# Fitting an antibody to a RelE/ParE toxin

A lone phenylalanine is the only aromatic residue in an arginine-rich site on the target, a type II toxin-antitoxin system RelE/ParE family toxin from Phenylobacterium sp.

Target sequence: MVRSVSRYSEIVILSWGNDDAKAVFEGRSPRAVPTMILKRARRILAQLNAAAVIGDMGSPPGNMLHKLKGTNTWAVRVNEQHRVTLQWTDEGPEEVRLGDYH

Starting antibody Fv: VH: EVQLVQSGAEVKKPGESLKISCRGSGYTFADYWIGWVRQMPGKGLEWMGIIYPGNSDTRYSPSFQGQVTISADKSINTAYLQWSSLKASDTAMYYCARDGDPDLKRGDSYEYWGQGTLVTVSS VL: DIQMTQSPSSLSASVGDRVTITCRASQSVNILLNWYQQKPGKTPKLLIYAAIYLESGVPSRFSGSGSGTDFTLTISSLQPEDFATYYCQQTFPGFGRSFGQGTKVEIK

Structure prediction before any mutation:
Amino acid sequence: MVRSVSRYSEIVILSWGNDDAKAVFEGRSPRAVPTMILKRARRILAQLNAAAVIGDMGSPPGNMLHKLKGTNTWAVRVNEQHRVTLQWTDEGPEEVRLGDYH
Amino acid sequence: EVQLVQSGAEVKKPGESLKISCRGSGYTFADYWIGWVRQMPGKGLEWMGIIYPGNSDTRYSPSFQGQVTISADKSINTAYLQWSSLKASDTAMYYCARDGDPDLKRGDSYEYWGQGTLVTVSS
Amino acid sequence: DIQMTQSPSSLSASVGDRVTITCRASQSVNILLNWYQQKPGKTPKLLIYAAIYLESGVPSRFSGSGSGTDFTLTISSLQPEDFATYYCQQTFPGFGRSFGQGTKVEIK
Repeated sequence: MVRSVSRYSEIVILSWGNDDAKAVFEGRSPRAVPTMILKRARRILAQLNAAAVIGDMGSPPGNMLHKLKGTNTWAVRVNEQHRVTLQWTDEGPEEVRLGDYH
Repeated sequence: EVQLVQSGAEVKKPGESLKISCRGSGYTFADYWIGWVRQMPGKGLEWMGIIYPGNSDTRYSPSFQGQVTISADKSINTAYLQWSSLKASDTAMYYCARDGDPDLKRGDSYEYWGQGTLVTVSS
Repeated sequence: DIQMTQSPSSLSASVGDRVTITCRASQSVNILLNWYQQKPGKTPKLLIYAAIYLESGVPSRFSGSGSGTDFTLTISSLQPEDFATYYCQQTFPGFGRSFGQGTKVEIK
């Protein structure tokens, strides 16, 4: 179990879809991730790590939780350009990614 | 460099009016909510309310609703806290702080604070 | 409104001690919980945001934990510069930005 900056909580995110999401969650500042979004992304990732059901990510409403059309992938908005995506399983969130919209 | 610079200390008598200011620089002032926080002598931090200078949308703590007026003038990058009639119990330090949450729909933190304005109200 | 209650209200500790401060919310605030440090005569300083993340420049001896209603700030080995008052703050949307009443940490 990897602790980022100052935590004793168990990590419940089961797998990472990219290295940037893991790095940001752990409190690191990867070069590819704009500094201006780090705190928002960390709040979303911390919330996801504490979520009991996917619906928990629907609050606060600024998260704009939605399922991507034609997929089992959920998206949470970071800003106009960036989002967190994940697959929600019975065991928790998997393939958690931080990236931009295409 | 983001800075919030507040107006200087005030010594007032009960019943007088007062308007204190908080000037922001180093960022786009109109785009960030500004919160006001009271700290009475020897006491804790109390959230008073918040304003979005871009459109003057203002939200108050229930404890302060009707007790103060929060306003802003984005043309001079300044937020204000105002009393129409001061009471001795208004004696406190008053801070402004920049909220990081652009629409108040996500939650954020107060990373940048003004230096505080001490207001003393006594007979 | 969401009430934030800190425990203890004050404590005395020696340099090198492990210090634990708790904050309880009257309803869930998820992870939207910040910690601030305030030294006498100074402005408050953000220490921890989103319950667990250190603000830039904050020493690693500080840590935060918790979610929902119960949160903890821990100082693993108290230093002379850590004698201050500590505040939690919730930022859950729709419920203002309320602070706990503060915990004063004094030297023994």

Every structure and binding outcome here is computed, not measured. Numbering runs sequentially along each chain, without an antibody numbering scheme. Binder residues are marked heavy-chain or light-chain; unmarked residues are the target's. Each design modifies the best so far, called the working design, and is compared with it. Only improvements carry forward.

## Design 1

Problem: Light-chain Tyr53 touches Val5, Phe25 and Arg42 and hydrogen-bonds to the Phe25 backbone. Should I expect light-chain p.Tyr53Lys to boost binding?

Solution: No, expect a steep decline. The antibody can no longer be placed reliably. Probably lysine sacrifices ring packing while bringing positive charge near Arg42.

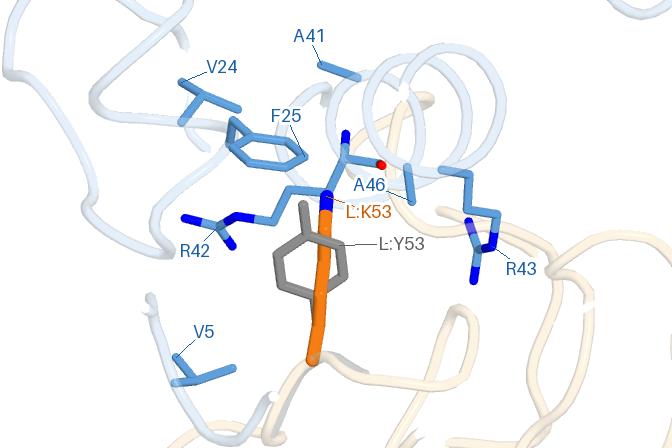
Light-chain p.Tyr53Lys overlaid on the earlier pose near Phe25 and Arg42, with the old side chain gray, the new orange and target residues blue. Here and below, any dashes link polar atoms that lie close in one sampled model; a bond that most other predictions lack is treated as absent in the text.

## Design 2

Problem: Light-chain Ile31 rests against Arg43, Ala46 and Gln47. How does light-chain p.Ile31Val affect recognition?

Solution: Predicted recognition improves, and the mutation is kept. Valine retains Ala46 and Gln47 but leaves Arg43, while heavy-chain Arg106 loses two hydrogen bonds. The smaller side chain may fit the helix better, though the contacts do not explain the gain.

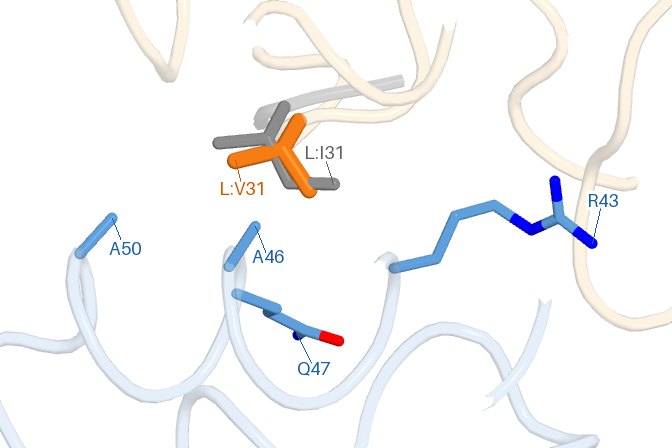
Light-chain p.Ile31Val beside Arg43, Ala46 and Gln47.

## Design 3

Problem: Heavy-chain Pro102 touches Arg40, and heavy-chain Lys105 shares a backbone hydrogen bond with Gly62. Heavy-chain p.Pro102Asp/p.Lys105Asp would impair recognition. True?

Solution: Not true; recognition is predicted to improve, and both mutations stay. Heavy-chain Asp102 forms salt bridges with Arg40 and Arg77, and heavy-chain Asp101 gains one with Arg40, although the Gly62 bond disappears. A more acidic loop plausibly suits this basic patch.

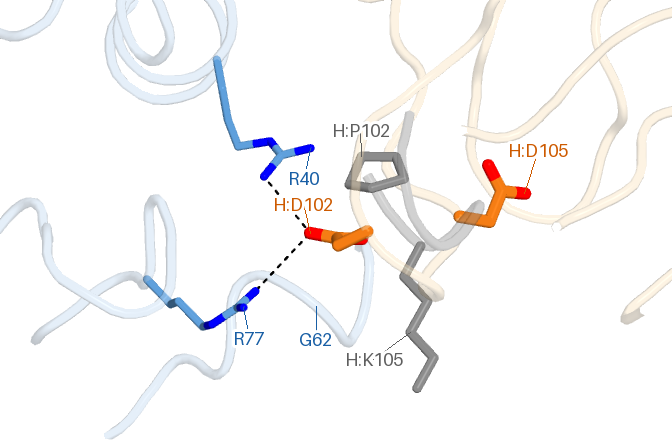
Heavy-chain p.Pro102Asp/p.Lys105Asp with Arg40, Gly62 and Arg77.

## Design 4

Problem: Heavy-chain Leu104 touches Gly62. Light-chain Asn30 meets Gln47, light-chain Tyr53 meets Phe25, Gly27 and Arg42, and light-chain Phe92 grazes Ser59. Would heavy-chain p.Leu104Lys with light-chain p.Asn30Ser/p.Tyr53Phe/p.Phe92Tyr compromise the binder's hold?

Solution: Unlikely; the modelled hold tightens, and all four carry forward. Light-chain Phe53 still packs against Phe25 and Arg42, without tyrosine's hydrogen bond; the other three make little contact. New salt bridges, heavy-chain Asp101 to Arg43 and heavy-chain Asp103 to Arg40, may help, but no single mutation can be credited.

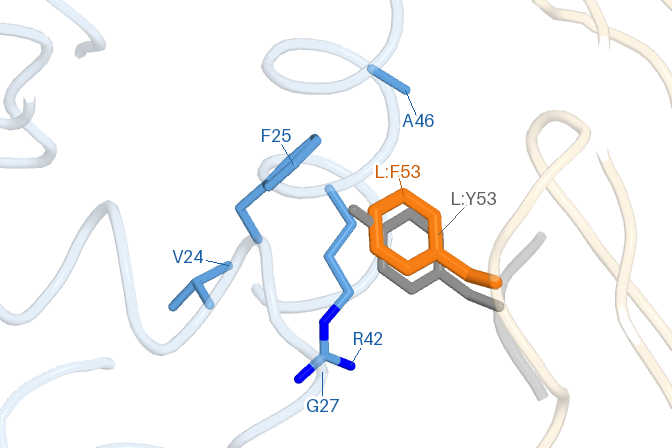
Light-chain p.Tyr53Phe near Phe25, Gly27 and Arg42.

## Design 5

Problem: Heavy-chain Arg106 touches Pro60 and Gly62 and hydrogen-bonds to Asn63 and the Arg77 and Val78 backbones. Light-chain Glu55 forms a salt bridge with Lys39. Should I expect heavy-chain p.Arg106Lys with light-chain p.Glu55Gln to boost binding?

Solution: No, expect a large decline. The pose shifts, the new lysine keeps only the Arg77 bond, and glutamine merely hydrogen-bonds to Lys39. Either the lost charge pair or the thinner loop contacts could be responsible.

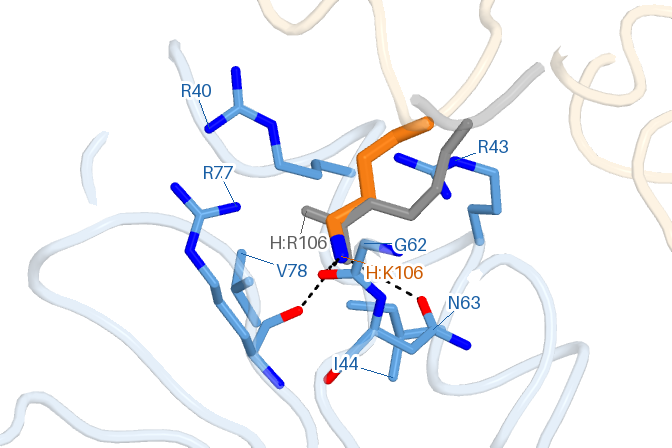
Heavy-chain p.Arg106Lys among Gly62, Asn63, Arg77 and Val78.

## Design 6

Problem: Heavy-chain Ser109 has no stable contact, light-chain Glu55 pairs with Lys39, and light-chain Pro93 touches Pro60. What does heavy-chain p.Ser109Pro with light-chain p.Glu55Asp/p.Pro93Ser do to recognition?

Solution: Computed recognition improves, so all three join the working design. Aspartate preserves the Lys39 salt bridge, proline brushes Lys39, and serine leaves Pro60. The antibody repositions, bringing heavy-chain Asp105 against Pro61 and Gly62 while two salt bridges disappear elsewhere. The benefit may lie in the overall fit.

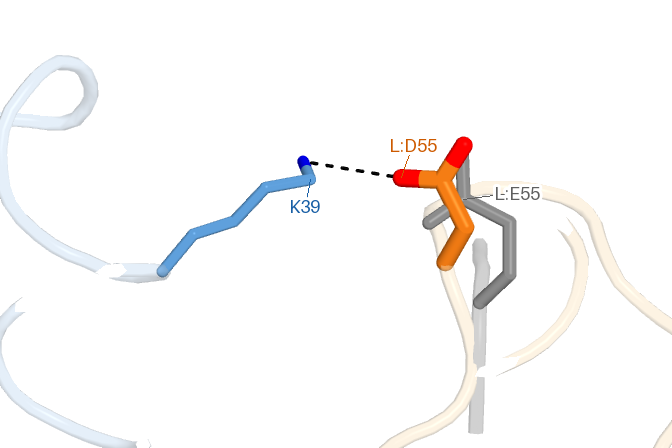
Light-chain p.Glu55Asp beside Lys39.

## Design 7

Problem: Light-chain Leu32 lies against Arg43, Gln47 and Pro60. Light-chain p.Leu32Trp would impair recognition. True?

Solution: True, impairment is predicted. Tryptophan adds Ile44 packing and a Gln47 hydrogen bond, but the pose moves and heavy-chain Asp105 loses Pro61 and Gly62. The bulky double ring probably disturbs the neighbouring loop's fit.

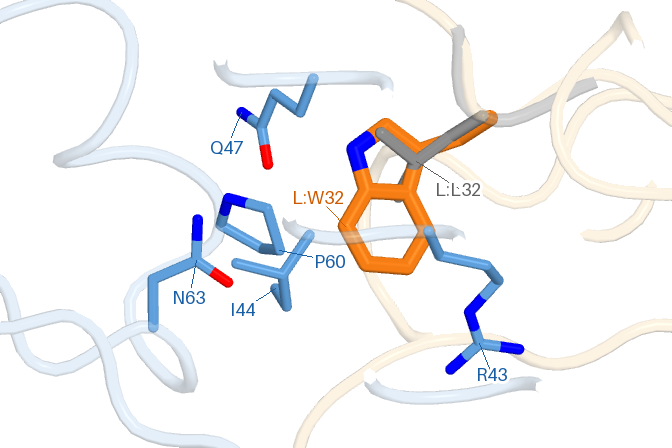
Light-chain p.Leu32Trp with Arg43, Ile44, Gln47 and Pro60.

## Design 8

Problem: Heavy-chain Arg106 now touches Arg40 and hydrogen-bonds with Arg43 and Gly62. Would heavy-chain p.Arg106Leu compromise the hold?

Solution: Unlikely; the predicted hold stays about the same. Leucine finds no lasting partner, but in a shifted pose heavy-chain Asp102 pairs with Arg40 and Arg77. These bridges, and relief of repulsion between arginines, may offset the losses.

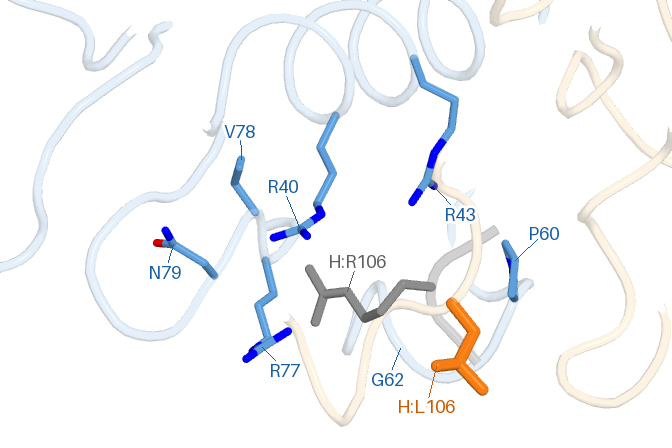
Heavy-chain p.Arg106Leu near Arg40, Arg43, Gly62 and Arg77.

## Design 9

Problem: Heavy-chain Pro109 grazes Lys39, and light-chain Ala50 sits against Arg43. Should I expect heavy-chain p.Pro109Val with light-chain p.Ala50Ile to boost binding?

Solution: No, expect a sharp drop. No dependable pose emerges, so contacts offer no explanation. Isoleucine might crowd Arg43, or losing proline might reshape the heavy-chain loop.

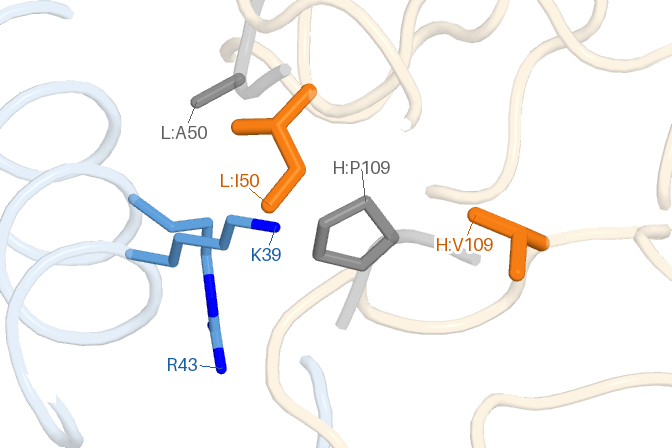
Light-chain p.Ala50Ile and heavy-chain p.Pro109Val with Lys39 and Arg43.

## Design 10

Problem: Heavy-chain Glu111 forms a salt bridge with Lys39. How does heavy-chain p.Glu111Asp affect recognition?

Solution: Predicted recognition looks essentially the same. The shorter acid loses steady contact, perhaps at little cost because light-chain Asp55 still pairs with Lys39.

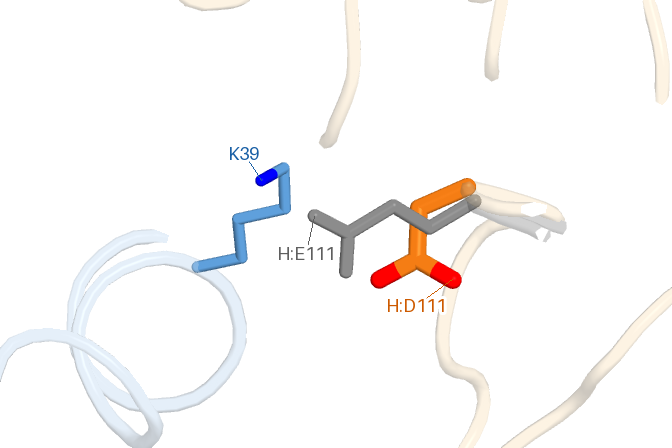
Heavy-chain p.Glu111Asp and Lys39.

## Design 11

Problem: Light-chain Tyr92 leans on Ser59. Light-chain p.Tyr92Phe would impair recognition. True?

Solution: Not true; modelled recognition stays steady. Phenylalanine also touches Ser59, suggesting the hydroxyl contributes little.

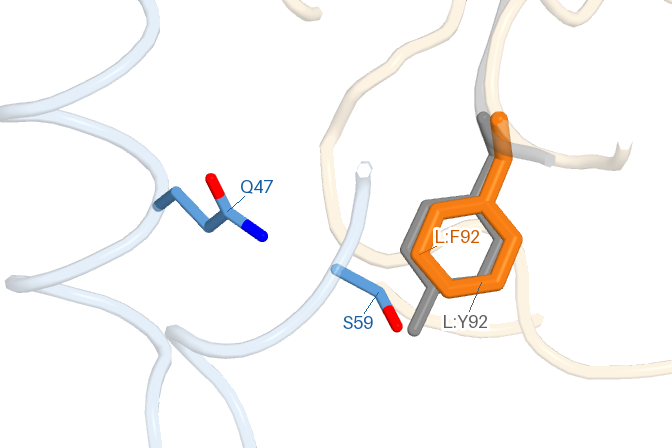
Light-chain p.Tyr92Phe near Gln47 and Ser59.

## Design 12

Problem: Light-chain Phe53 contacts Phe25 and Arg42, and light-chain Tyr92 contacts Ser59. Would light-chain p.Phe53Tyr/p.Tyr92Val compromise the hold?

Solution: Unlikely; expect much the same hold. Tyrosine regains Gly27 and the Phe25 backbone bond, while valine loses Ser59. Either these contacts matter little or their effects cancel.

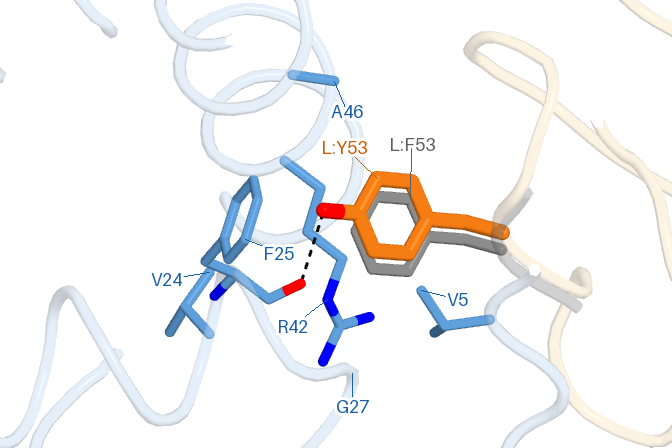
Light-chain p.Phe53Tyr beside Phe25, Gly27 and Arg42.

## Design 13

Problem: Heavy-chain Asp101 pairs with Arg40, light-chain Ser30 skims Gln47, and light-chain Leu32 meets Arg43, Gln47 and Pro60. What does heavy-chain p.Asp101Leu with light-chain p.Ser30Arg/p.Leu32Phe do to recognition?

Solution: Predicted recognition suffers. The new arginine reaches Asp56 and phenylalanine preserves the packing, but heavy-chain Leu101 only brushes Arg40. The lost salt bridge is a plausible cause, though it is not tested alone.

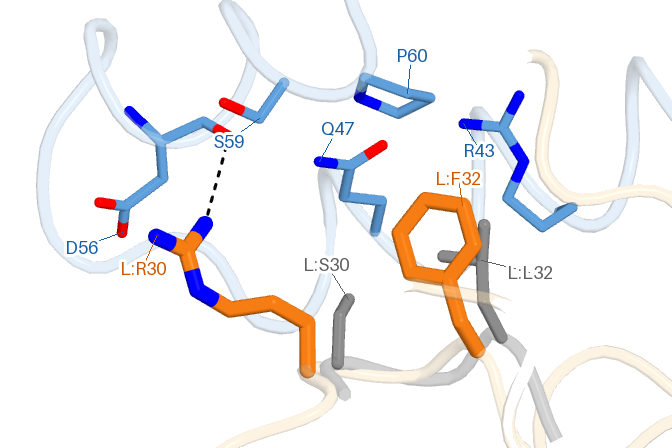
Light-chain p.Ser30Arg/p.Leu32Phe with Arg43, Gln47, Asp56 and Pro60.

## Design 14

Problem: Heavy-chain Asp105 touches Pro60 and Pro61 and bonds to Gly62; light-chain Leu32 touches Arg43, Gln47 and Pro60. Heavy-chain p.Asp105Ser with light-chain p.Leu32Tyr arrives: how does recognition respond?

Solution: Computed recognition is essentially unchanged. Serine keeps the Gly62 backbone bond but loses both prolines. Tyrosine retains the packing and hydrogen-bonds to Gln47, and two salt bridges form elsewhere. Gains and losses may balance.

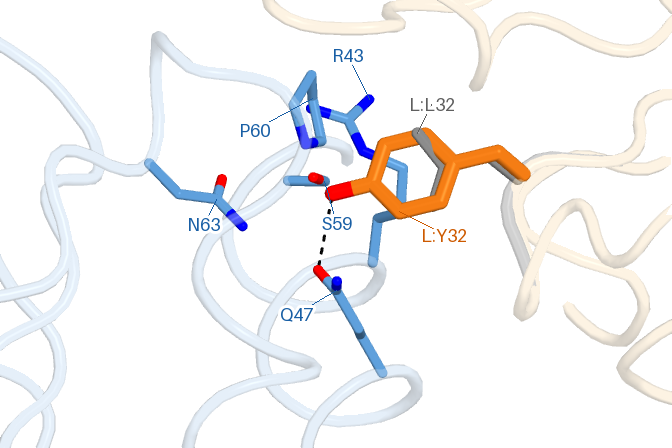
Light-chain p.Leu32Tyr among Arg43, Gln47 and Pro60.

## Design 15

Problem: Light-chain Val31 rests on Ala46 and Gln47, and light-chain Tyr92 on Ser59. Light-chain p.Val31Glu/p.Tyr92Arg would impair recognition. True?

Solution: True, severe impairment is predicted. Glutamate gains an Arg43 salt bridge but leaves Ala46, arginine finds no stable partner, and heavy-chain Asp105 loses its Gly62 bond. Lost nonpolar packing, or another arginine near a basic surface, may outweigh the bridge.

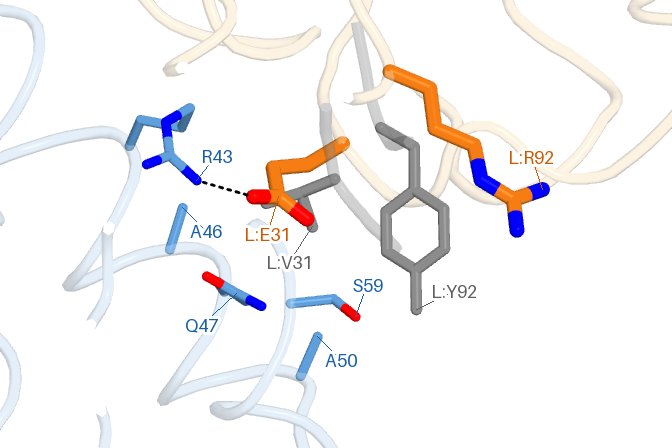
Light-chain p.Val31Glu/p.Tyr92Arg with Arg43, Ala46, Gln47 and Ser59.

## Design 16

Problem: Heavy-chain Asp105 contacts Pro60, Pro61 and Gly62; heavy-chain Arg106 contacts Arg40, Arg43 and Gly62. Light-chain Ser30 grazes Gln47, and light-chain Leu32 meets Arg43, Gln47 and Pro60. Would heavy-chain p.Asp105Thr/p.Arg106Asp with light-chain p.Ser30Leu/p.Leu32Arg compromise the hold?

Solution: Yes, the predicted hold weakens greatly. Aspartate pairs with Arg43 and leucine reaches Gln47 and Ser59, but threonine disengages and light-chain Arg32 lies close to Arg43. Repulsion and the lost Gly62 bonds are likely contributors.

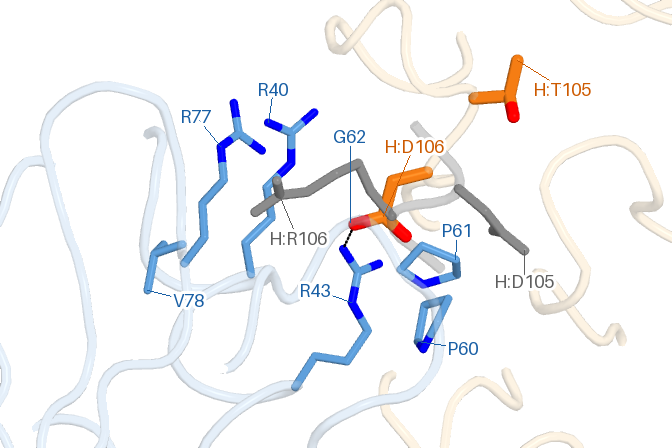
Heavy-chain p.Asp105Thr/p.Arg106Asp near Arg40, Arg43, Pro61 and Gly62.

## Design 17

Problem: Heavy-chain Asp101 pairs with Arg40, heavy-chain Asp105 contacts Pro60 through Gly62, heavy-chain Gly107 skims Pro60, and light-chain Tyr92 touches Ser59. Should I expect heavy-chain p.Asp101Ser/p.Asp105Thr/p.Gly107Leu with light-chain p.Tyr92Phe to boost binding?

Solution: No, expect a large decline. In an altered pose, serine and threonine hydrogen-bond to Arg40, leucine presses against Arg43 and Pro60, and phenylalanine loses Ser59. Removing two acids and a flexible glycine may spoil the loop's charge and shape.

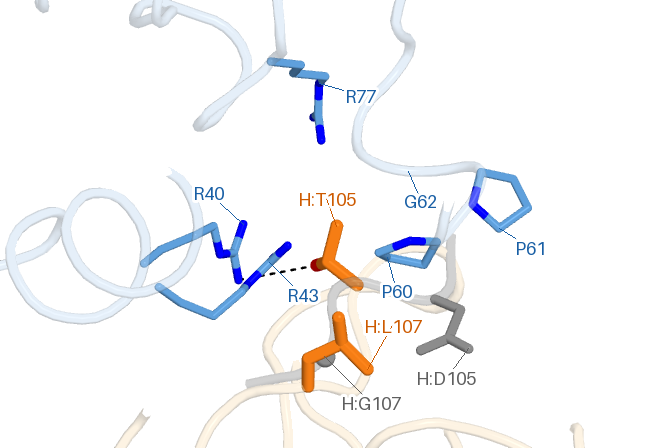
Heavy-chain p.Asp105Thr/p.Gly107Leu with Arg40, Arg43, Pro60 and Gly62.

## What the target wants

Design 6 is the best overall, with a confidently modelled interface and far better predicted binding than the start. It carries heavy-chain p.Pro102Asp/p.Leu104Lys/p.Lys105Asp/p.Ser109Pro and light-chain p.Asn30Ser/p.Ile31Val/p.Tyr53Phe/p.Glu55Asp/p.Phe92Tyr/p.Pro93Ser.

Final sequence: VH: EVQLVQSGAEVKKPGESLKISCRGSGYTFADYWIGWVRQMPGKGLEWMGIIYPGNSDTRYSPSFQGQVTISADKSINTAYLQWSSLKASDTAMYYCARDGDDDKDRGDPYEYWGQGTLVTVSS VL: DIQMTQSPSSLSASVGDRVTITCRASQSVSVLLNWYQQKPGKTPKLLIYAAIFLDSGVPSRFSGSGSGTDFTLTISSLQPEDFATYYCQQTYSGFGRSFGQGTKVEIK

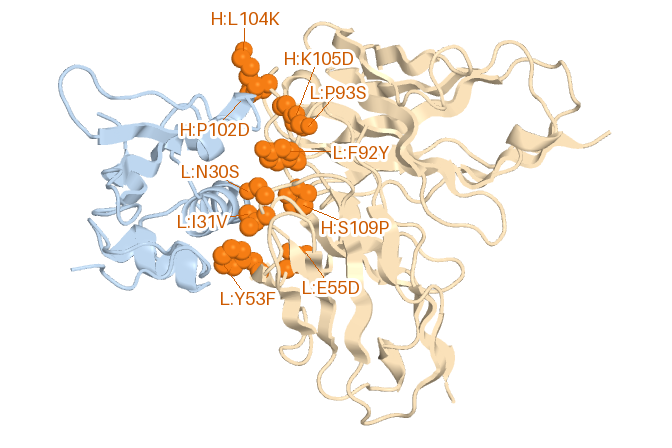
The final complex, target pale blue and binder pale orange, with side chains changed from the start as orange spheres.

On the light chain, the predictions favor an aromatic ring at 53 against Phe25 and Arg42, valine at 31 against Ala46 and Gln47, and leucine at 32, where tyrosine also appears tolerable. Combined mutations suggest keeping position 50 small beside Arg43 and position 55 acidic beside Lys39. Light-chain Tyr49 contacts Lys39 and Arg42 but is never varied.

On the heavy chain, they favor an acidic CDR-H3 loop, with aspartates at 101 and 108 facing Arg40 and the backbone at 105 meeting Gly62, although none of these is tested alone. Heavy-chain Arg106 and heavy-chain Glu111 make contacts yet accept leucine and aspartate, respectively.

The predictions argue against lysine at light-chain 53 and tryptophan at light-chain 32. Less certainly, they disfavor charge at light-chain 31 or 32, bulk at light-chain 50 or heavy-chain 107, and losing heavy-chain Asp101. An added contact is no guarantee of better predicted binding if the surrounding fit is disturbed.